# Fitting a minibinder to Plasmodium mitochondrial ribosomal protein S6-2

How does a small helical protein cover a surface that is both oily and charged? This site on Plasmodium mitochondrial ribosomal protein S6-2 is built largely from strands, with aromatic and aliphatic side chains among glutamate, lysine and arginine. Burying nonpolar groups is generally favorable, but taking a charge out of water is costly unless it finds a partner.

Target sequence: MVLYESYIALNKHIKKDDVKNLMKNFNFIVNKHNGNIISINDLGWRKFAFCIKKPNVGTFHFGRFYCITFYSNGKSIKDLNEFFHSNTFILRFLNVKMKYRSNFLVAPFSYINE

Starting binder, 67 residues: VRSPREAERRRVRRELIVDVFMNTPDPKDLYRKVRRILRMSDDELIEELRRRLRAGEEDFEEDEDDQ

Folding the sequences together gives this model.
């Protein structure tokens, strides 16, 4: 088991119930791989220095920022990437591997293939 | 719970990562900047925090060069 941090930015149309459901799905994926969420930090509304285009949803300059700290393995990262890519509320995400042998970035799928 | 020093190190590092996440549109640049932050020593993290505090209270009279 390794410590991860997932950084996600959510669009402005997301409601409290949608955040709860997103976090429930996140927790389900982590628990499926025998992991645990350690903390969820709401980092508030923040403005991007650039424009984010989300196909069939719109263009965004603001997002609600969260950092989820959790223990899991690399298989959970694959499932989380699929979940993040399919979720229309998630504008951008980044997964960070914190404590395995050294701190290093776990790239999102699009980041790896581009 | 981690030691107070480790907890503070993670907090400072998180803030730096959020900053580059919001300000770096190119994913390859984001990856590179985050890797640099993850490799910072405790002294480098503390110094970067001190620079941010000074910049927030003073106008930019000094050239910041910590790349």
């Amino acid at each position: 088991m390794v410590l991860y941090e997932s950084y996600i930015a959510l669009n402005k149309h997301i409601k409290k119930d949608d955040v709860k459901n997103l976090m429930k799905n996140f927790n389900f994926i982590v628990n499926k791989h025998n992991g645990n969420i350690i903390s969820i930090n709401d980092l508030g509304w923040r403005k991007f220095a650039f424009c984010i285009k989300k196909p069939n949803v719109g263009t965004f300059h603001f997002g609600r920022f969260y950092c989820i700290t959790f223990y899991s393995n690399g298989k959970s990262i694959k499932d989380l990437n699929e979940f993040f890519h399919s979720n229309t509320f998630i504008l951008r995400f980044l997964n960070v591997k914190m404590k395995y042998r050294s701190n290093f970035l776990v790239a999102p799928f699009s980041y790896i293939n581009e | 719970v981690r030691s107070p020093r480790e907890a503070e190190r993670r907090r400072v590092r998180r803030e730096l990562i959020v900053d580059v996440f919001m300000n770096t549109p190119d994913p390859k640049d984001l990856y590179r900047k985050v890797r640099r932050i993850l490799r910072m020593s405790d002294d480098e993290l503390i110094e970067e925090l001190r620079r941010r505090l000074r910049a927030g209270e003073e106008d930019f009279e000094e050239d910041e060069d910590d790349q």

Every structure and binding effect described here is computed rather than measured. Each mutant is made from, and compared with, the incumbent, meaning the best design so far. Mutations always refer to the binder.

## 1. p.Arg2Gln, p.Arg14Asn and p.Pro27Arg

Together, p.Arg2Gln, p.Arg14Asn and p.Pro27Arg appear inconsequential for predicted binding. In the binder's first helix, Arg14 forms a salt bridge with target Glu5 and lies against target Tyr7 and Cys67. The shorter Asn14 instead hydrogen-bonds to that tyrosine. The binder shifts and its Arg13 takes over the salt bridge, which may offset the loss.

In the second helix, position 27 trades contact with target Tyr111 for a hydrogen bond to the target's Phe93 backbone, while bringing positive charge near target Arg92. Binder position 2 has no stable partner either way. The starting design stays.

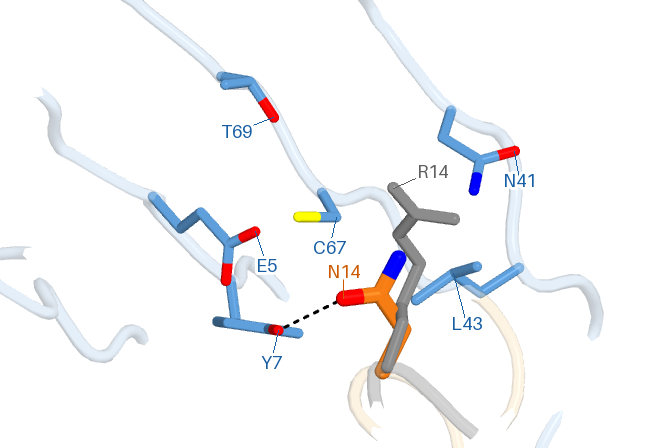
Binder p.Arg14Asn, with the old side chain gray, the new one orange, and target residues including Glu5, Tyr7 and Cys67 blue. Dashes in these pictures mark polar contacts in a single prediction; the discussion ignores those that don't recur across predictions.

## 2. p.Pro27Ala and p.Leu38Phe

If the binder undergoes p.Pro27Ala and p.Leu38Phe, its complex is predicted to form about as readily. Binder Ala27 loses proline's contact and backbone hydrogen bond with target Tyr111. Farther along the second helix, Phe38 covers target Val96 and Met98 as leucine does, suggesting that this patch accepts either hydrophobic shape. Neither mutation is kept.

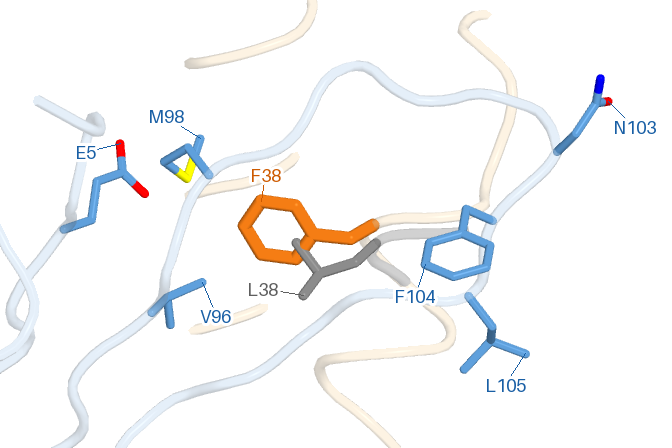
Binder p.Leu38Phe beside target Val96, Met98 and Leu105.

## 3. p.Glu6Tyr, p.Arg9Val and p.Arg13Tyr

Following p.Glu6Tyr, p.Arg9Val and p.Arg13Tyr, the binder is expected to hold about as tightly as the incumbent. These first-helix positions start with little or no target contact. Now Val9 meets target Phe104, Tyr13 meets target Met98 and Phe104, and Tyr6 only grazes the surface. The shifted binder also reaches target Tyr100 and Arg101, but its Arg14 leaves target Tyr7. The added contacts bring no net predicted gain, and the incumbent stays.

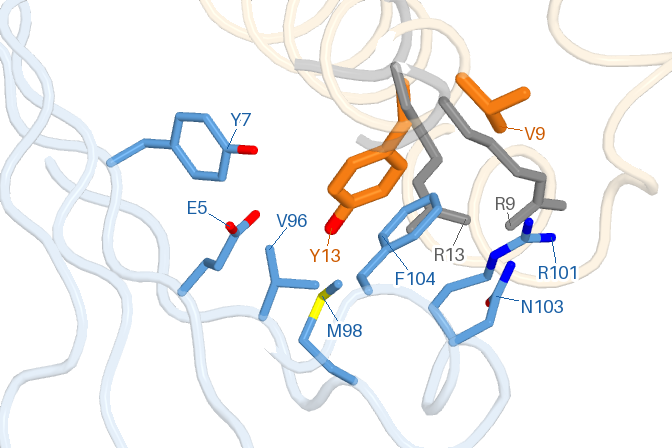
Binder p.Arg13Tyr and p.Arg9Val near target Met98 and Phe104.

## 4. p.Asn23Ser

The p.Asn23Ser mutant looks like neither a better nor a worse binder in the model. At the end of the first helix, Asn23 rests against target Ala49, which the smaller serine only brushes. Binder Met22 meanwhile gains contact with target Lys47. The asparagine seems dispensable, but the mutation is not adopted.

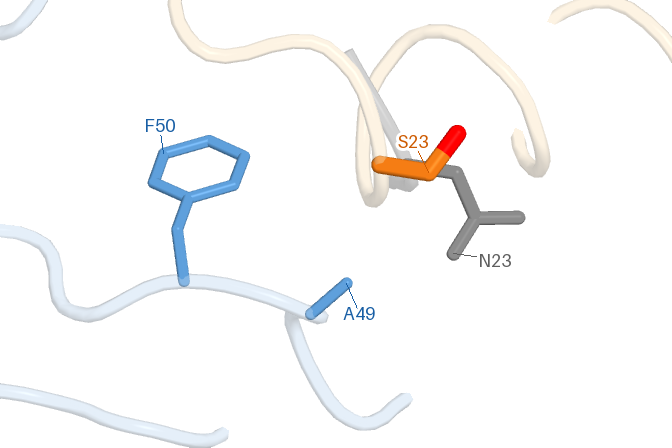
Binder p.Asn23Ser beside target Ala49 and Phe50.

## 5. p.Arg9Ser

Where p.Arg9Ser is made, predicted affinity is preserved. The pose moves, but neither side chain at this first-helix position engages the target consistently, which may be why so little changes. The incumbent stands.

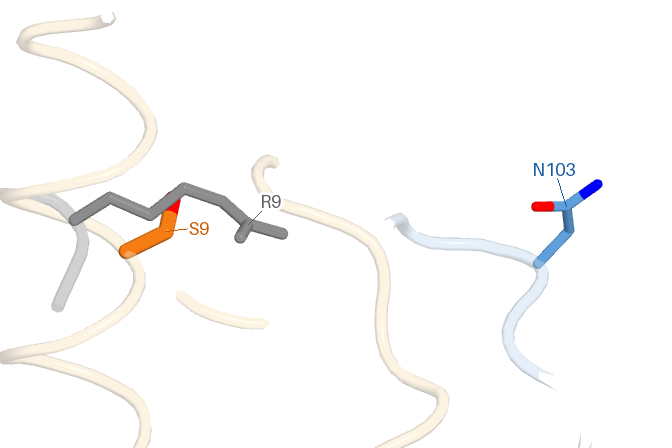
Binder p.Arg9Ser with target Asn103.

## 6. p.Thr24Glu

By prediction, p.Thr24Glu probably makes no difference to binding. This binder loop residue hydrogen-bonds to target Arg92 through its backbone, which glutamate can do just as well. The salt bridge from binder Arg14 to target Glu5 disappears without an evident net penalty. Threonine is retained.

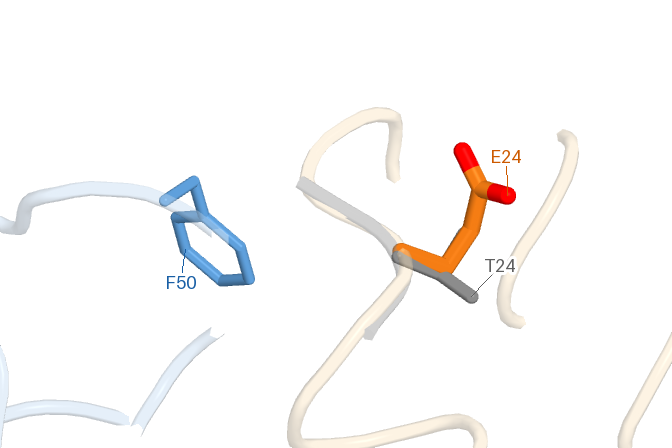
Binder p.Thr24Glu with target Phe50.

## 7. p.Pro25Val

The mutation p.Pro25Val appears neutral for modelled binding. Valine, also compact and nonpolar, preserves this loop position's contact with target Phe50 and its backbone hydrogen bond to target Arg92, so proline's ring seems unnecessary. Binder Arg14 again loses its bridge to target Glu5. The incumbent is unchanged.

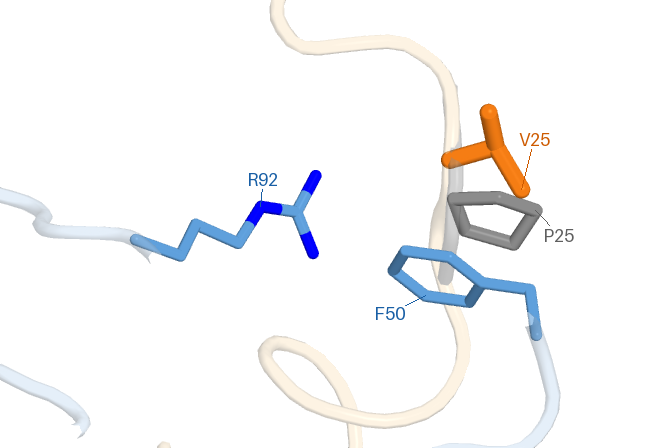
Binder p.Pro25Val beside target Phe50 and Arg92.

## 8. p.Met22Trp, p.Leu30Glu and p.Arg32Ile

With p.Met22Trp, p.Leu30Glu and p.Arg32Ile, the complex is predicted to form less readily. In the incumbent, first-helix Met22 lies along target Arg46 and shares a backbone hydrogen bond with target Ala49. In the second helix, Leu30 skims target Arg92 and Leu94, while Arg32 has no lasting contact.

The mutant cannot be placed reliably, so its contacts are unknown. Tryptophan may be too bulky where the backbones meet, or glutamate may be poorly suited beside a target leucine. The effects cannot be separated, and all three mutations are dropped.

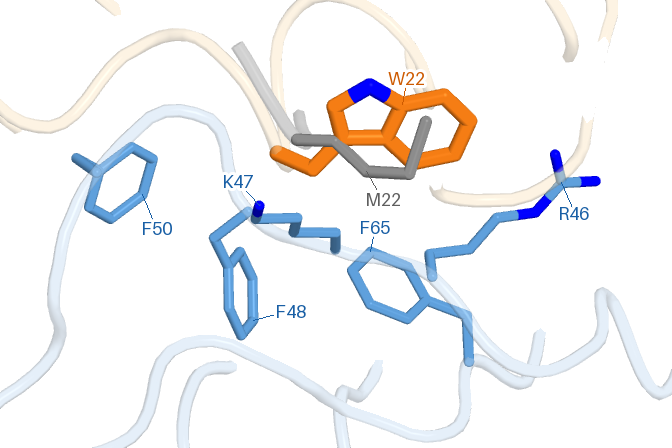
Binder p.Met22Trp with target Arg46, Phe48 and Phe65.

## 9. p.Ile17Val, p.Val34Ile and p.Arg35Glu

After p.Ile17Val, p.Val34Ile and p.Arg35Glu, the binder is expected to bind about as tightly as before. First-helix Val17 still reaches target Tyr7. In the second helix, Ile34 firms up a glancing contact with target Leu94, and position 35 stays peripheral despite its reversed charge. The pose shifts, separating binder Arg14 from target Glu5. The conservative swaps plausibly preserve the nonpolar fit, but nothing is carried forward.

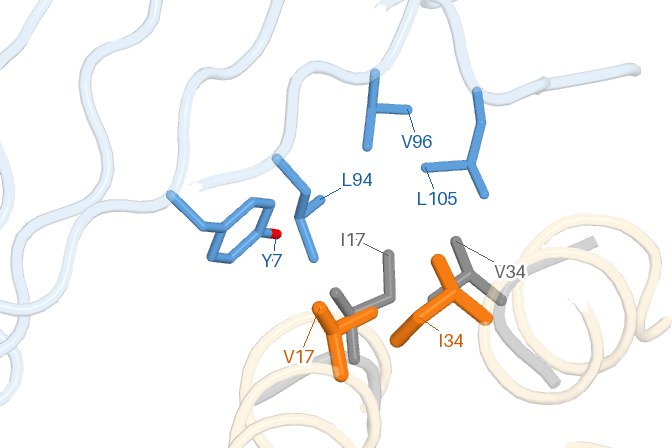
Binder p.Val34Ile and p.Ile17Val among target Tyr7, Leu94, Val96 and Leu105.

## 10. p.Glu15Leu, p.Phe21Arg and p.Val34Ser

The mutant carrying p.Glu15Leu, p.Phe21Arg and p.Val34Ser looks like a far worse binder in the prediction. The incumbent's Phe21, on the first helix, nestles among target Phe65, Arg92, Phe93 and Leu94, whereas its Glu15 and Val34 make only light contact.

No dependable arrangement emerges for the mutant. A likely cause is arginine's charge entering a largely hydrophobic pocket beside another arginine, although the other mutations may contribute. The set is discarded.

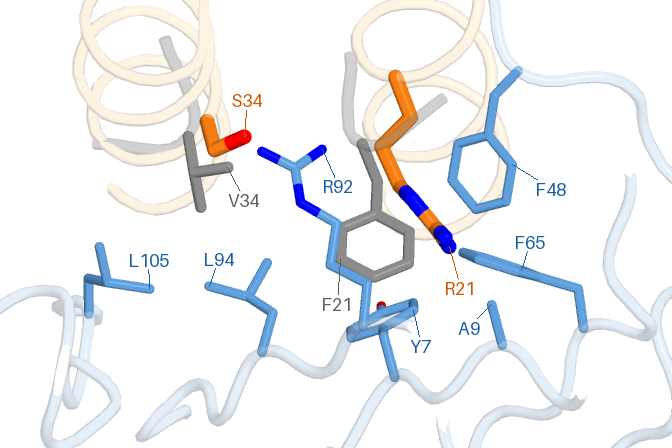
Binder p.Phe21Arg and p.Val34Ser, laid onto the incumbent's pose, near target Phe65, Arg92 and Leu94.

## 11. p.Met22Ala

According to the model, p.Met22Ala probably improves binding. Alanine gives up methionine's contact with target Arg46, meets target Phe48 and Phe65, and keeps the backbone hydrogen bond with target Ala49. As the binder resettles, its Val18 reaches target Leu43 and its Phe21 reaches target Ile8, though its Arg14 loses the bridge to target Glu5.

Removing the long side chain may let the first helix seat better against the aromatic rings. This single mutation earns the credit, and the mutant becomes the incumbent.

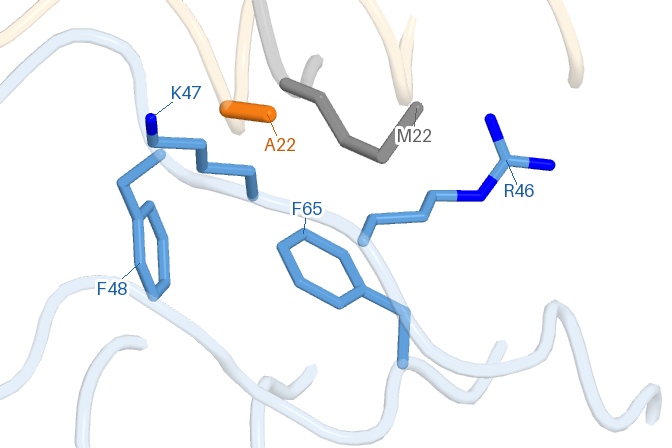
Binder p.Met22Ala beside target Arg46, Phe48 and Phe65.

## 12. p.Glu6Ala

The mutation p.Glu6Ala appears inconsequential for computed binding. In the new incumbent, Glu6, early in the first helix, leans on target Phe104. Alanine loses that contact and the pose shifts, suggesting that a glutamate against this ring contributes little. Glutamate stays.

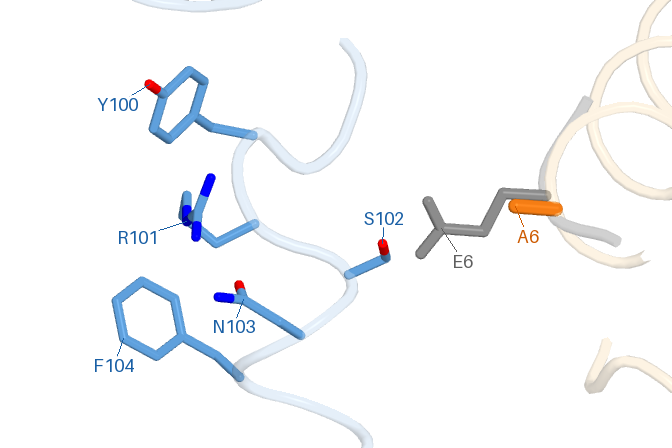
Binder p.Glu6Ala near target Arg101, Asn103 and Phe104.

## 13. p.Glu15Met, p.Phe21Met and p.Leu49Met

If the binder takes on p.Glu15Met, p.Phe21Met and p.Leu49Met, its complex is predicted to form more readily. Binder Met21 loses the ring's contacts with target Ile8 and Ala9, but still meets target Tyr7, Phe65, Arg92, Phe93 and Leu94 and keeps its backbone hydrogen bond. Binder Met15 forfeits glutamate's salt bridge with target Arg46, and third-helix position 49 remains off the interface.

The pose adjusts, and binder Val18, Ala22 and Val34 shed some nonpolar contact. In exchange, binder Arg14 regains target Glu5 and hydrogen-bonds to target Asn41 and Thr69. Flexible methionine may fill the pocket while allowing this polar network to form, but no mutation is tested alone. All three enter the incumbent.

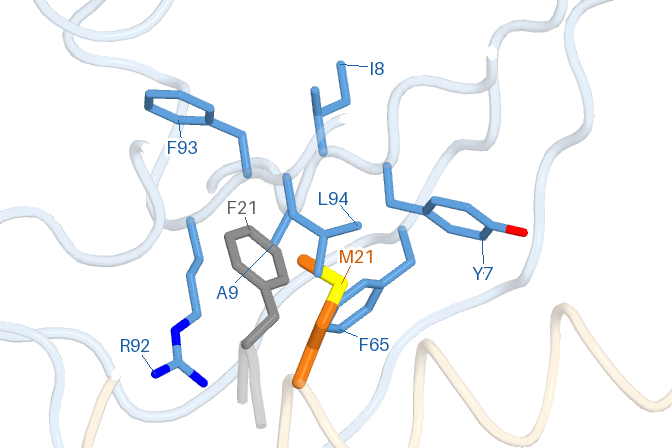
Binder p.Phe21Met among target Tyr7, Phe65, Arg92, Phe93 and Leu94.

## 14. p.Pro27Met

Following p.Pro27Met, predicted binding is about as tight as the incumbent's. Binder Pro27 sits against target Tyr111, whereas methionine merely brushes target Arg92. As with the earlier replacements here, the tyrosine contact seems expendable. Proline remains.

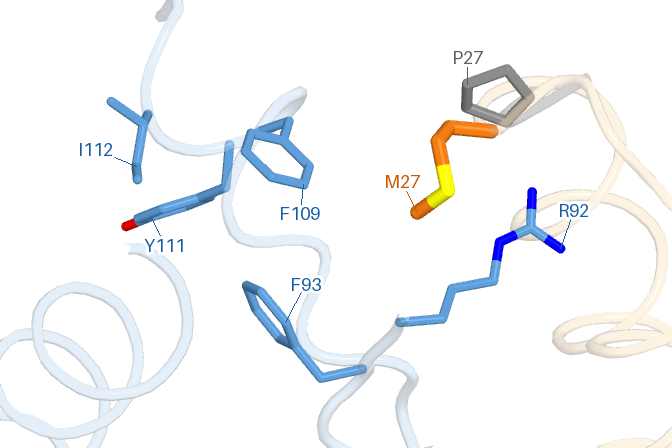
Binder p.Pro27Met near target Arg92 and Tyr111.

## 15. p.Arg14Gln and p.Leu30Tyr

The mutant with p.Arg14Gln and p.Leu30Tyr is modelled as a worse binder than the incumbent. Binder Gln14 still lies against target Tyr7, Leu43 and Cys67, but lacks arginine's links to target Glu5, Asn41 and Thr69. Binder Tyr30 keeps target Leu94, exchanges target Phe109 for Arg92, and hydrogen-bonds to the target's Phe93 backbone. Elsewhere, binder Arg10 picks up target Thr69, and binder Val34 replaces Ile17 against target Leu94.

The lost polar network is a plausible cause, though tyrosine may share the blame. Asparagine's earlier tolerance at binder position 14 fits this reading: that design had less of a network to lose, and its Arg13 stepped in. Neither mutation is kept.

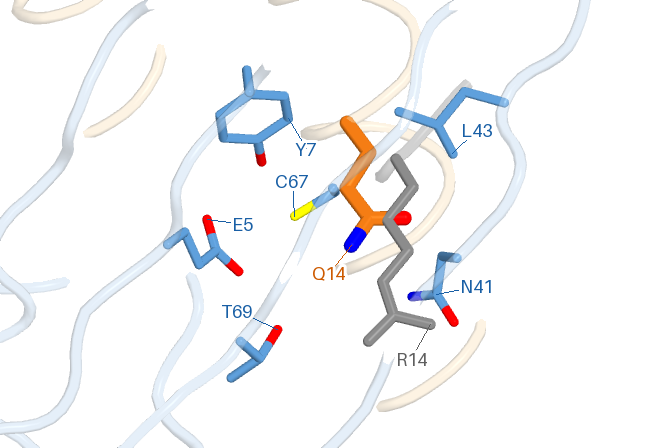
Binder p.Arg14Gln with target Glu5, Tyr7, Asn41 and Thr69.

## 16. p.Pro25Ala

With p.Pro25Ala, computed affinity holds steady. Even alanine maintains the loop's contact with target Phe50 and backbone hydrogen bond to target Arg92, so a small nonpolar group seems sufficient. The incumbent stays.

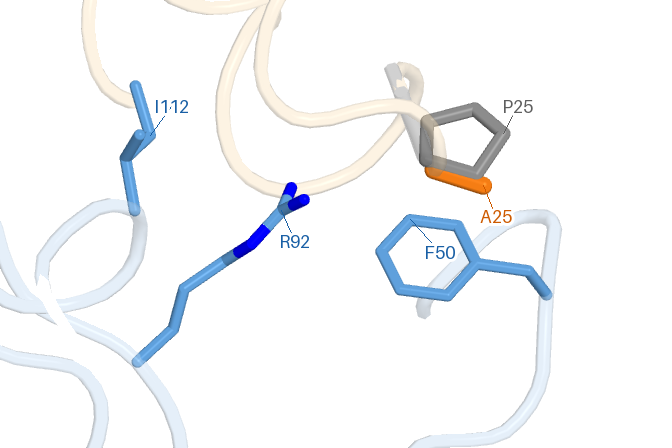
Binder p.Pro25Ala beside target Phe50, Arg92 and Ile112.

## 17. p.Val20Ala and p.Ala22Ile

Combining p.Val20Ala and p.Ala22Ile probably leaves predicted binding unchanged. Binder position 20 only skims target Arg92 in either form. Binder Ile22 keeps alanine's contacts and adds target Arg46 and Phe65. The second helix gains contacts, while the first loses those from Arg14, Val18 and Asn23 to target Asn41, Leu43 and Ala49, respectively. These changes may cancel, and position 22 evidently has room for more than a methyl group. The pair is not adopted.

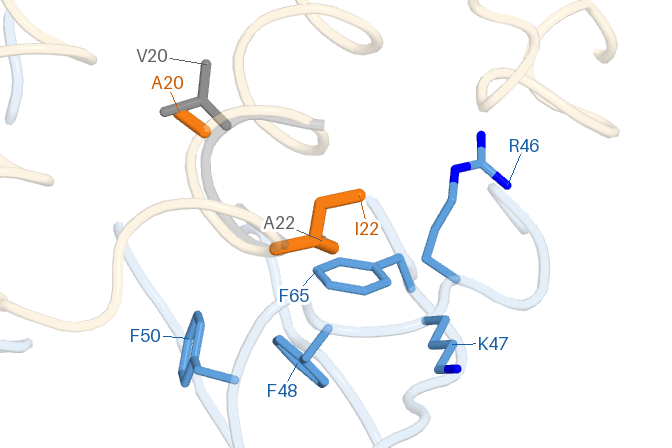
Binder p.Ala22Ile and p.Val20Ala with target Arg46, Phe48 and Phe65.

## 18. p.Val1His and p.Arg9Ala

Together, p.Val1His and p.Arg9Ala appear beneficial to predicted binding. Neither the binder's terminal residue nor its first-helix position 9 has a persistent target partner before or after, so the contacts do not explain the gain. Both mutations are kept.

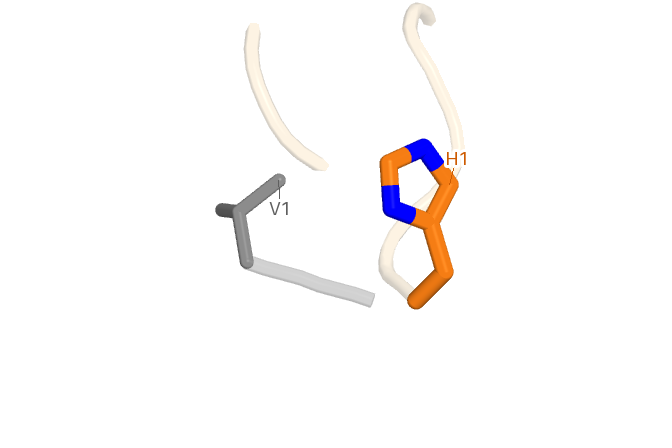
Binder p.Val1His, with the old binder laid onto the new pose and no target residue close enough to draw.

## What this target wants from a binder

Mutant 18 is the best design overall and is predicted to bind far better than the start. It carries p.Val1His, p.Arg9Ala, p.Glu15Met, p.Phe21Met, p.Met22Ala and p.Leu49Met.

Final binder: HRSPREAEARRVRRMLIVDVMANTPDPKDLYRKVRRILRMSDDELIEEMRRRLRAGEEDFEEDEDDQ

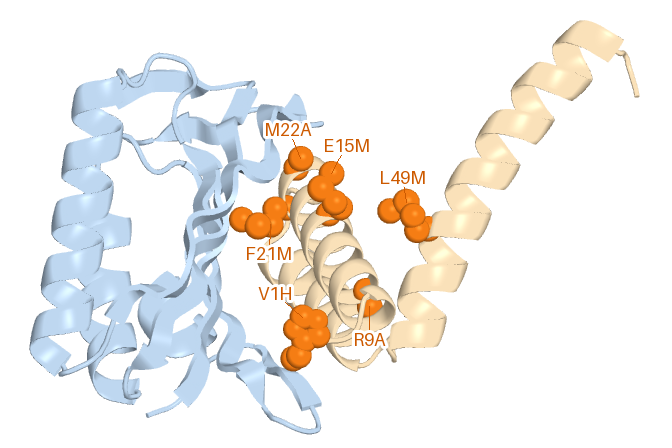
The final complex, with the target pale blue, the binder pale orange, and side chains that differ from the start as orange spheres.

The predictions favor a first helix with a hydrophobic face and charged flanks. Binder position 21 suits a sizeable nonpolar residue, methionine in the best design, against target Tyr7, Phe65, Phe93 and Leu94. The binder's aliphatic Ile17 and Val18 extend that face. At binder position 22, alanine is preferred to methionine, and isoleucine is tolerated alongside p.Val20Ala. Arginine is favored at binder position 14, reaching target Glu5 and Thr69. The final model also pairs binder Arg13 with target Glu5, and binder Asp19 with target Arg46.

The favored designs keep backbone hydrogen bonds from binder position 22 to target Ala49, and from binder positions 21, 24 and 25 to target Arg92, with a compact nonpolar residue at 25 against target Phe50. On the second helix, Leu30, Tyr31 and Leu38 cover the target's nonpolar Leu94, Phe109 and Val96, respectively.

The predictions argue against charge at binder position 21 and, more tentatively, against great bulk at 22, an acid at 30, or giving up the polar network at 14. Each of these cautions comes from a mutant with several changes, so each remains an inference.